The target is an SRPBCC family protein from Chloroflexota.

Target sequence: MPRLSLTSLIPGAPKEVFQYVTKFPVSGNPALAILEDTYGKVIESTGNIYIFHDKQHDYITWECQFDAPHKRTMKALNSSWSDRTDTFIKAGANTLWTIDWQSKATGLAVYTQWMAFHIKVKREAYRNIIDPVVSHFRDTNK

Starting minibinder sequence: DLARIQDELAQLEGKRLTADETIDWVRRYFAALRDFVRRNYGPDRAAAPLRGVDATEDFLIRSVRS

Modelled complex:
Amino acid sequence: MPRLSLTSLIPGAPKEVFQYVTKFPVSGNPALAILEDTYGKVIESTGNIYIFHDKQHDYITWECQFDAPHKRTMKALNSSWSDRTDTFIKAGANTLWTIDWQSKATGLAVYTQWMAFHIKVKREAYRNIIDPVVSHFRDTNK
Amino acid sequence: DLARIQDELAQLEGKRLTADETIDWVRRYFAALRDFVRRNYGPDRAAAPLRGVDATEDFLIRSVRS
């Protein structure tokens, strides 16, 4: 089963990094509008578990669990899309932020999915996810 | 072979490759994957899997260029 794991050092405490990355509050209740703008339409929620229809591909249903400030898990419930886990570990004044993707691919798709992870997903993750977060925290610490 | 190419790419973790370097790795990997498919499916059954492999390579190269 193909996996991709990317770890980045973010200049900020886990609470701040978690909230910025996930848009889920460490304390208090989340604002529904913020979650829907980030993830997609909320179908149901129980405690810290939310079911979303994906914002861009509404045929994907996500089960997201928000274990603030240390972990977010996103499971694709009704599709073959990869699962994702973000972890946020304290490293002095900084955070080690790890993003893990786990593929469900079998057979020949294992080989093509492996390349998709290391070519497409990795490049897009740095460009669209990781680099913006690094820049945000670098700028706000000035 | 596929395993060697995967190991070489894994050792480049954390390094930024140019678009041209990335496309070279994609082409090398997919050439090896076609050889694997031809060996394991044989000439009579390889055509459909090879079309899927070719389409995926083209998709990935376009992704790198965009």

Every structure described here is a computed model of the binder on its target, and every binding outcome is a prediction from those models rather than a measurement.

## Round 1: Leu60

The starting design is the current lead. What happens when L60V shortens a side chain in its third helix?

Result: Predicted affinity is lower, and Leu60 stays. The leucine lies against the target's Met115, Ala116 and Lys120. Valine may be too short to fill that space, though the variant cannot be placed reliably enough to tell.

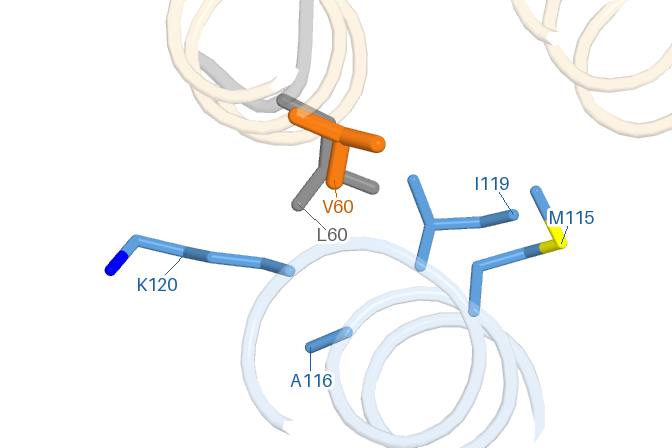
L60V beside the target's Met115, Ala116, Ile119 and Lys120, with the old side chain gray, the new one orange and target residues blue. Each close-up shows one of several predicted models, with close polar atoms joined by dashes; the text follows the consensus of the predictions, so the two can differ.

## Round 2: Val64

What does V64I do by adding a carbon near the end of the same helix?

Result: Predicted affinity is essentially unchanged, so the lead keeps valine. Valine rests on the target's Arg123, while isoleucine meets the target's Ile119 instead, apparently an even trade.

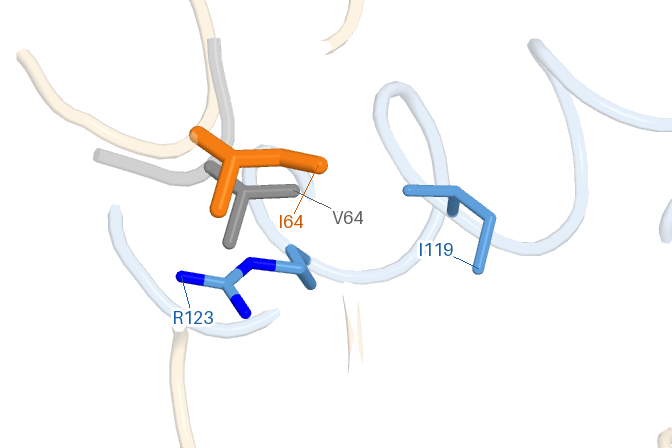
V64I with the target's Ile119 and Arg123.

## Round 3: Leu60

How does an aromatic ring, L60F, compare with leucine?

Result: The variant is expected to be a weaker binder and is dropped. Its pose is uncertain, but with both smaller and larger replacements faring worse, leucine's shape probably suits the space by the target's Met115, Ala116 and Lys120.

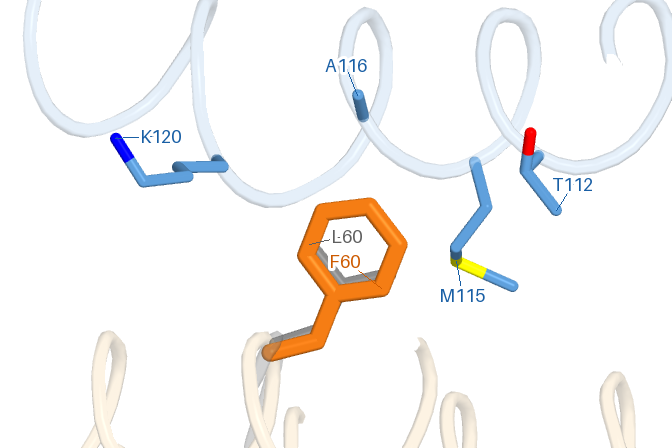
L60F among the target's Thr112, Met115, Ala116 and Lys120.

## Round 4: Thr56

What follows when T56N puts an amide in the third helix?

Result: Predicted affinity holds about level, and Thr56 remains. Either side chain touches the target's Thr112. Elsewhere, the salt bridge from the binder's Arg16 to the target's Asp131 disappears, with no evident cost in this design.

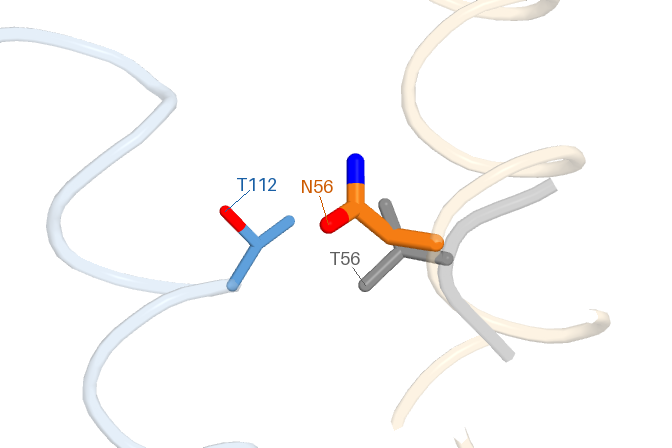
T56N next to the target's Thr112.

## Round 5: Gln6

In the first helix, Q6N keeps the amide but removes a carbon. Does that matter?

Result: This version is expected to be a weaker binder, so glutamine stays. Gln6 lies against the target's Trp114, and asparagine may lack the reach, besides being less favorable in a helix. The model is too uncertain to show its contacts.

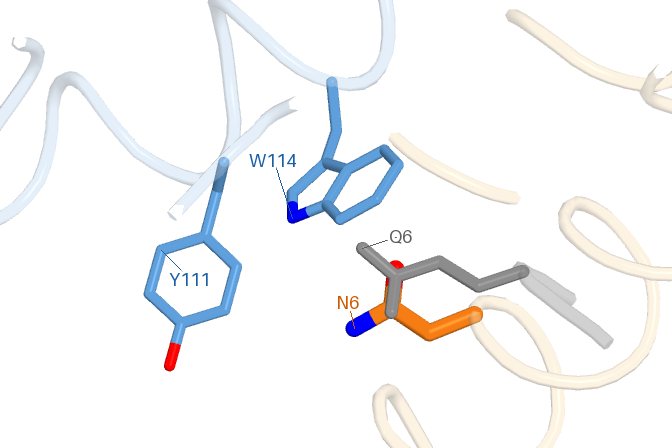
Q6N near the target's Tyr111 and Trp114.

## Round 6: Leu2

What does L2F do at the start of the first helix?

Result: Predicted affinity is lower, and the lead is unchanged. Leu2 nestles against the target's Tyr111. Two aromatic rings can pair well, but a rigid ring may fit this spot less easily than leucine. No dependable pose emerges to check that.

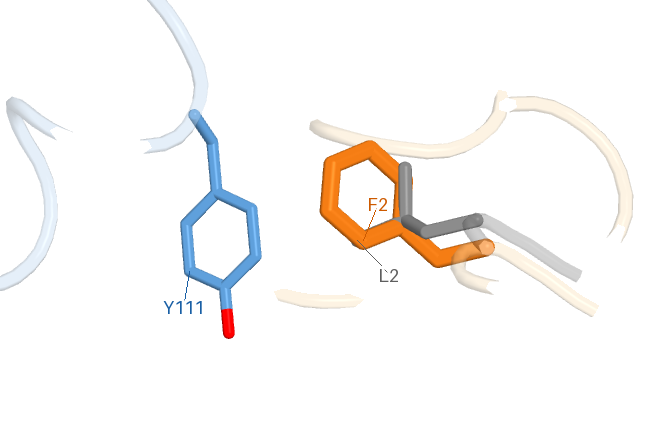
L2F beside the target's Tyr111.

## Round 7: Leu2

And if the ring carries a hydroxyl, as in L2Y?

Result: The design is expected to be a much weaker binder, and Leu2 stays. Again the placement is uncertain. Both rings may crowd the target's Tyr111, and tyrosine could pay extra for burying a polar group.

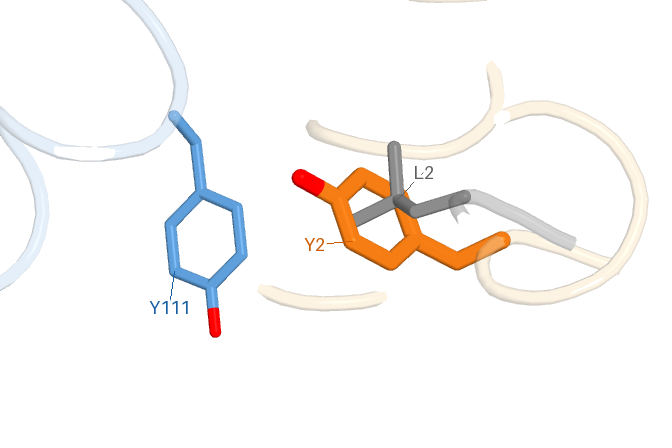
L2Y beside the target's Tyr111.

## Round 8: Val53

What comes of V53E, which adds a negative charge to the third helix?

Result: Predicted affinity is far lower, so valine is kept. Val53 only grazes the target's Leu108, and the variant has no trustworthy pose. A charge in nonpolar surroundings could disturb either the interface or the binder's own core.

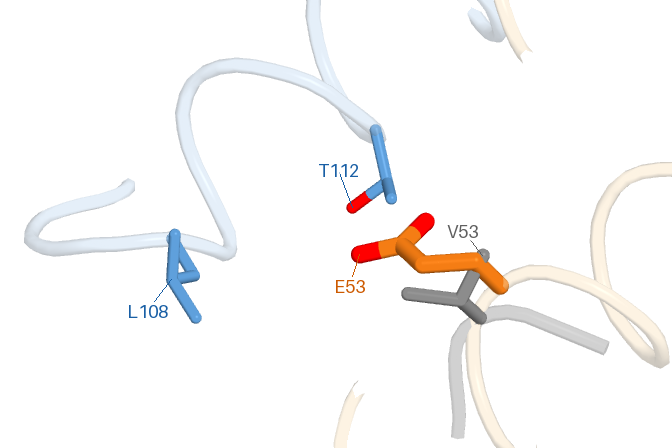
V53E near the target's Leu108 and Thr112.

## Round 9: Glu13

In the loop after the first helix, E13F exchanges an acid for an aromatic ring. How does it fare?

Result: A much weaker binder is expected, and Glu13 remains. The glutamate only brushes the target's Lys122, which does little to explain so large a change, and the variant's position is unresolved. Losing a negative charge near that lysine may contribute.

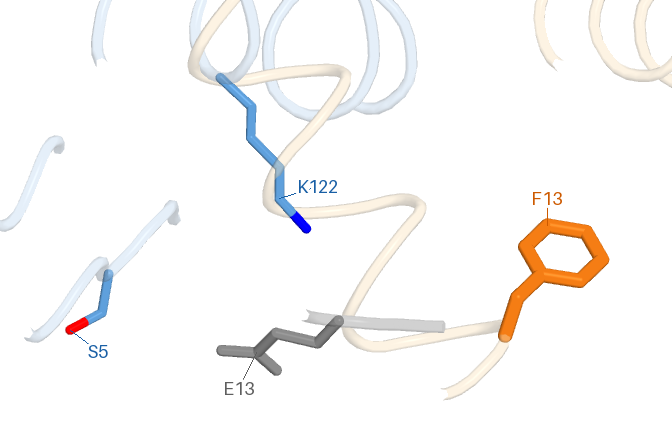
E13F, laid onto the earlier design's pose, with the target's Ser5 and Lys122.

## Round 10: Gly14

One position along, what happens when G14N gives glycine's place to a polar side chain?

Result: This design is expected to be a much stronger binder and becomes the current lead. Gly14 makes only glancing contact with the target's Lys122, whereas Asn14 hydrogen-bonds to the backbone of the target's Thr7.

Its neighbors engage too. The binder's Leu12 forms a backbone hydrogen bond with the target's Lys122, and the binder's Glu13 settles against the target's Leu4 and hydrogen-bonds to the backbone of the target's Ser5. Asparagine can adopt many of the turn shapes that glycine allows, so it plausibly preserves the loop while fastening it to the target's strand.

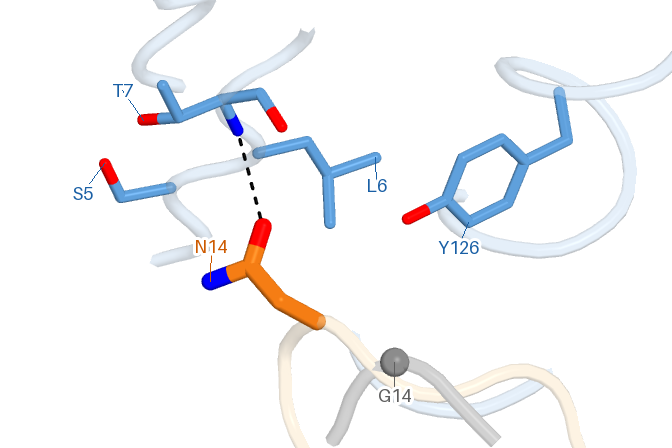
G14N with the target's Ser5, Leu6, Thr7 and Tyr126.

## Round 11: Thr22

With Asn14 in place, what does T22S do by removing a methyl group in the second helix?

Result: Predicted affinity is higher, and the design with G14N/T22S takes the lead. Serine keeps threonine's contact with the target's Ile119. The gains lie elsewhere: the binder's Leu17 makes a backbone hydrogen bond with the target's Arg123, and the binder's Phe30 reaches the target's Thr112. The smaller side chain may let the binder sit closer.

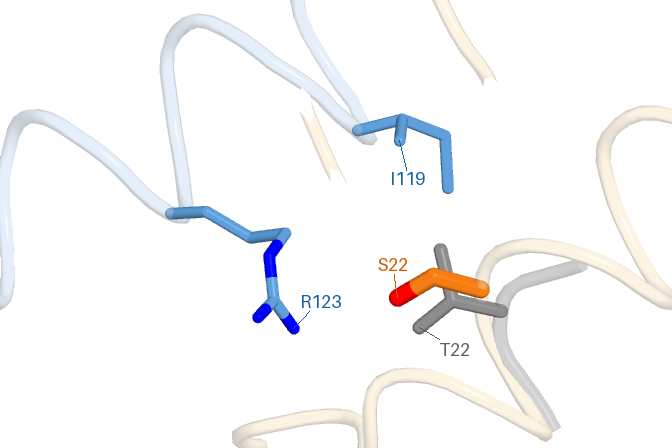
T22S with the target's Ile119 and Arg123.

## Round 12: Glu13

What is the effect of reversing a loop charge with E13K?

Result: The variant is expected to be a weaker binder, so Glu13 stays. In the lead, glutamate touches the target's Leu4, Ser5 and His118 and hydrogen-bonds to the Ser5 backbone. Lysine keeps only this position's backbone hydrogen bond with the target's Lys122. The binder's Leu12, Asn14 and Lys15 lose hydrogen bonds to the target as well. Like phenylalanine, lysine has no side-chain hydrogen-bond acceptor, which this loop may need for anchoring.

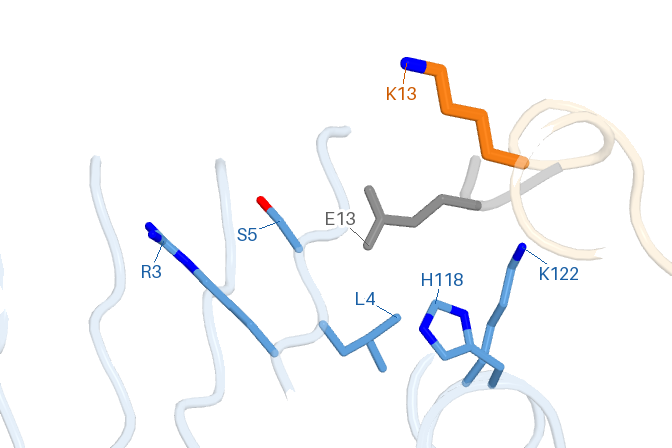
E13K among the target's Arg3, Leu4, Ser5, His118 and Lys122.

## Round 13: Phe59

Back in the third helix, how does F59I's branched side chain compare with a ring?

Result: Predicted affinity is lower, and phenylalanine is retained. Phe59 lies along the target's Lys120, whose carbon chain offers a nonpolar surface. Isoleucine finds no lasting contact, probably for lack of reach. The distant loop also loosens, with the binder's Leu12 and Glu13 losing contacts gained in round 10.

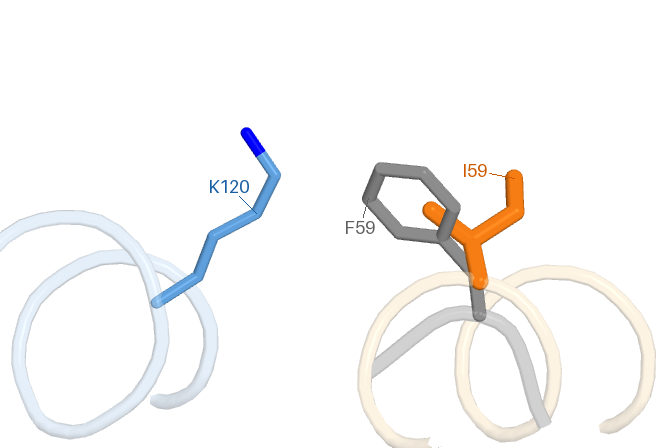
F59I beside the target's Lys120.

## Round 14: Arg16

What happens when R16L makes a charged loop residue nonpolar?

Result: Expect a much weaker binder; the lead keeps Arg16. Arginine rests on the target's Tyr126 and forms a salt bridge with the target's Asp131, and leucine preserves only the first contact. The binder's Leu12 and Glu13 also lose contacts, and a new hydrogen bond from the binder's Ser63 to the target's Glu124 does not compensate. The bridge seemed dispensable in round 4, but arginine may matter more once the loop is docked.

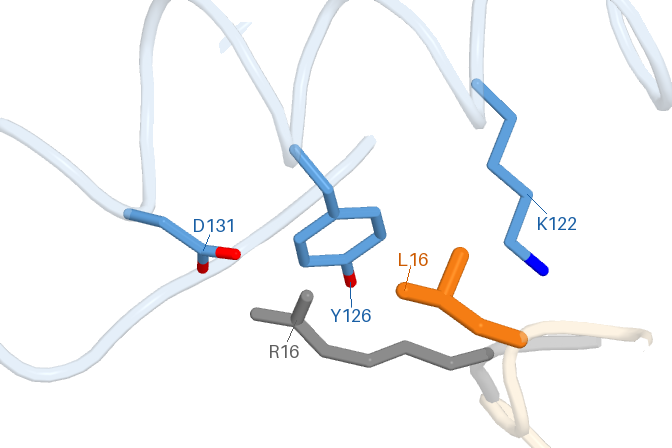
R16L with the target's Lys122, Tyr126 and Asp131.

## Round 15: Tyr29

Y29F removes a hydroxyl from the second helix. What difference does it make?

Result: Predicted affinity is about the same, and Tyr29 stays. Phenylalanine gives up the hydrogen bond to the backbone of the target's Tyr111 and the contact with the target's Trp114, yet still sits against Tyr111 and Met115. The ring seems to do most of the work.

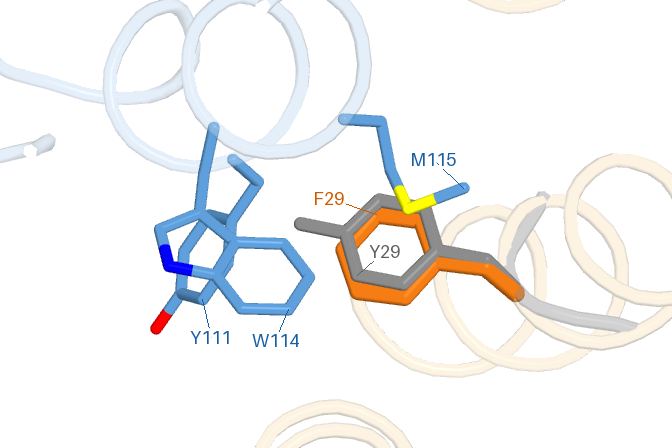
Y29F among the target's Tyr111, Trp114 and Met115.

## Round 16: Thr18

In the loop, T18V replaces a hydroxyl with a methyl of similar size. What follows?

Result: Predicted affinity is far lower, so threonine remains. Both residues merely skim the target's Arg123. However, the binder's Glu13 loses contact with the target's Ser5 and His118, and the binder's Asn14 loses its bond to the target's Thr7. Threonine just before a helix often caps it, so its hydroxyl may help hold the loop in shape.

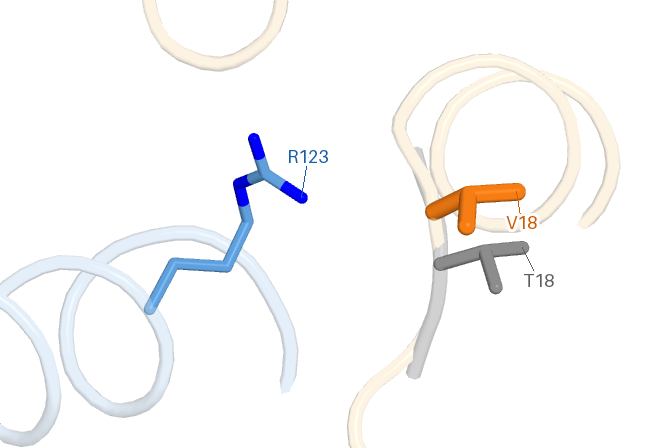
T18V near the target's Arg123.

## Round 17: Arg16

How does a short, branched side chain, R16V, fare in arginine's place?

Result: It is expected to be a weaker binder, and the lead stands. Valine holds neither the target's Tyr126 nor its Asp131, and the binder's Glu13 slips from the target's Leu4 and Ser5. Both replacements suggest that arginine's charge and reach steady the loop. The contacts do not explain why leucine fares worse than valine.

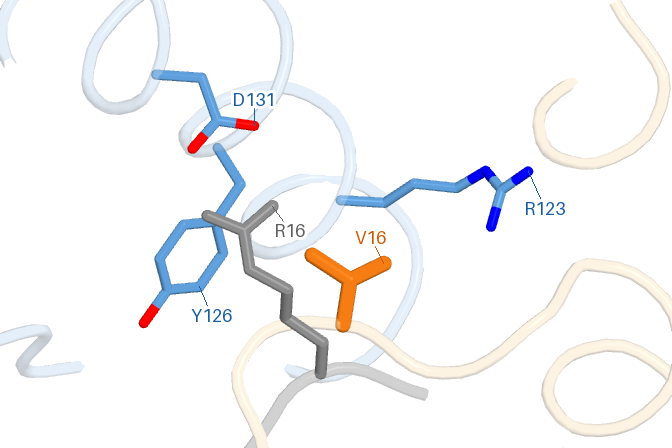
R16V with the target's Arg123, Tyr126 and Asp131.

## What the target wants

The best design carries G14N/T22S. Its interface is modeled with confidence, and it is expected to be a much stronger binder than the starting design.

Final sequence: DLARIQDELAQLENKRLTADESIDWVRRYFAALRDFVRRNYGPDRAAAPLRGVDATEDFLIRSVRS

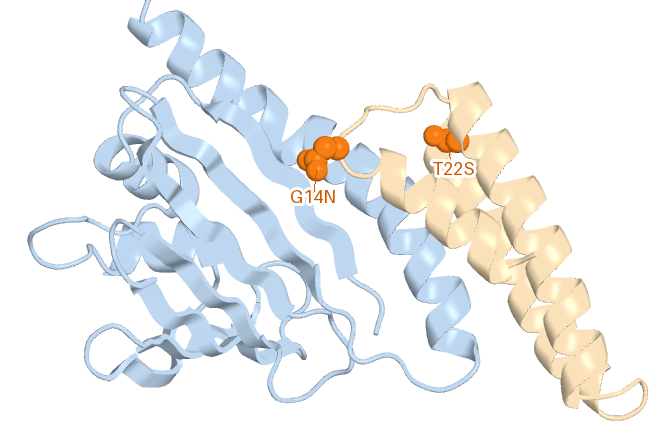
The final complex, with the target pale blue, the binder pale orange and the side chains changed by G14N/T22S as orange spheres.

The predictions favor well-fitted side chains over the target's helical surface, including Tyr111, Trp114, Met115, Ile119 and Lys120. On the binder, that means leucine at 2 and 60, glutamine's length at 6, an aromatic ring at 29 and 59, and a small serine at 22. The binder's Leu9, Val26, Phe30, Leu33, Phe36, Val37 and Ser63 also contact the target but go untested. Asparagine at 56, isoleucine at 64 and phenylalanine at 29 are tolerated without predicted gain.

In the binder's loop, the predictions favor polar side chains: Glu13 and Asn14 to bond with the target's strand backbone at Ser5 and Thr7, Arg16 to pair with the target's Asp131, and Thr18, probably to support the loop's shape. They disfavor nonpolar replacements at binder positions 13, 16 and 18, a positive charge at 13, a negative charge at 53, rings at 2 and 60, and shorter side chains at 6, 59 and 60.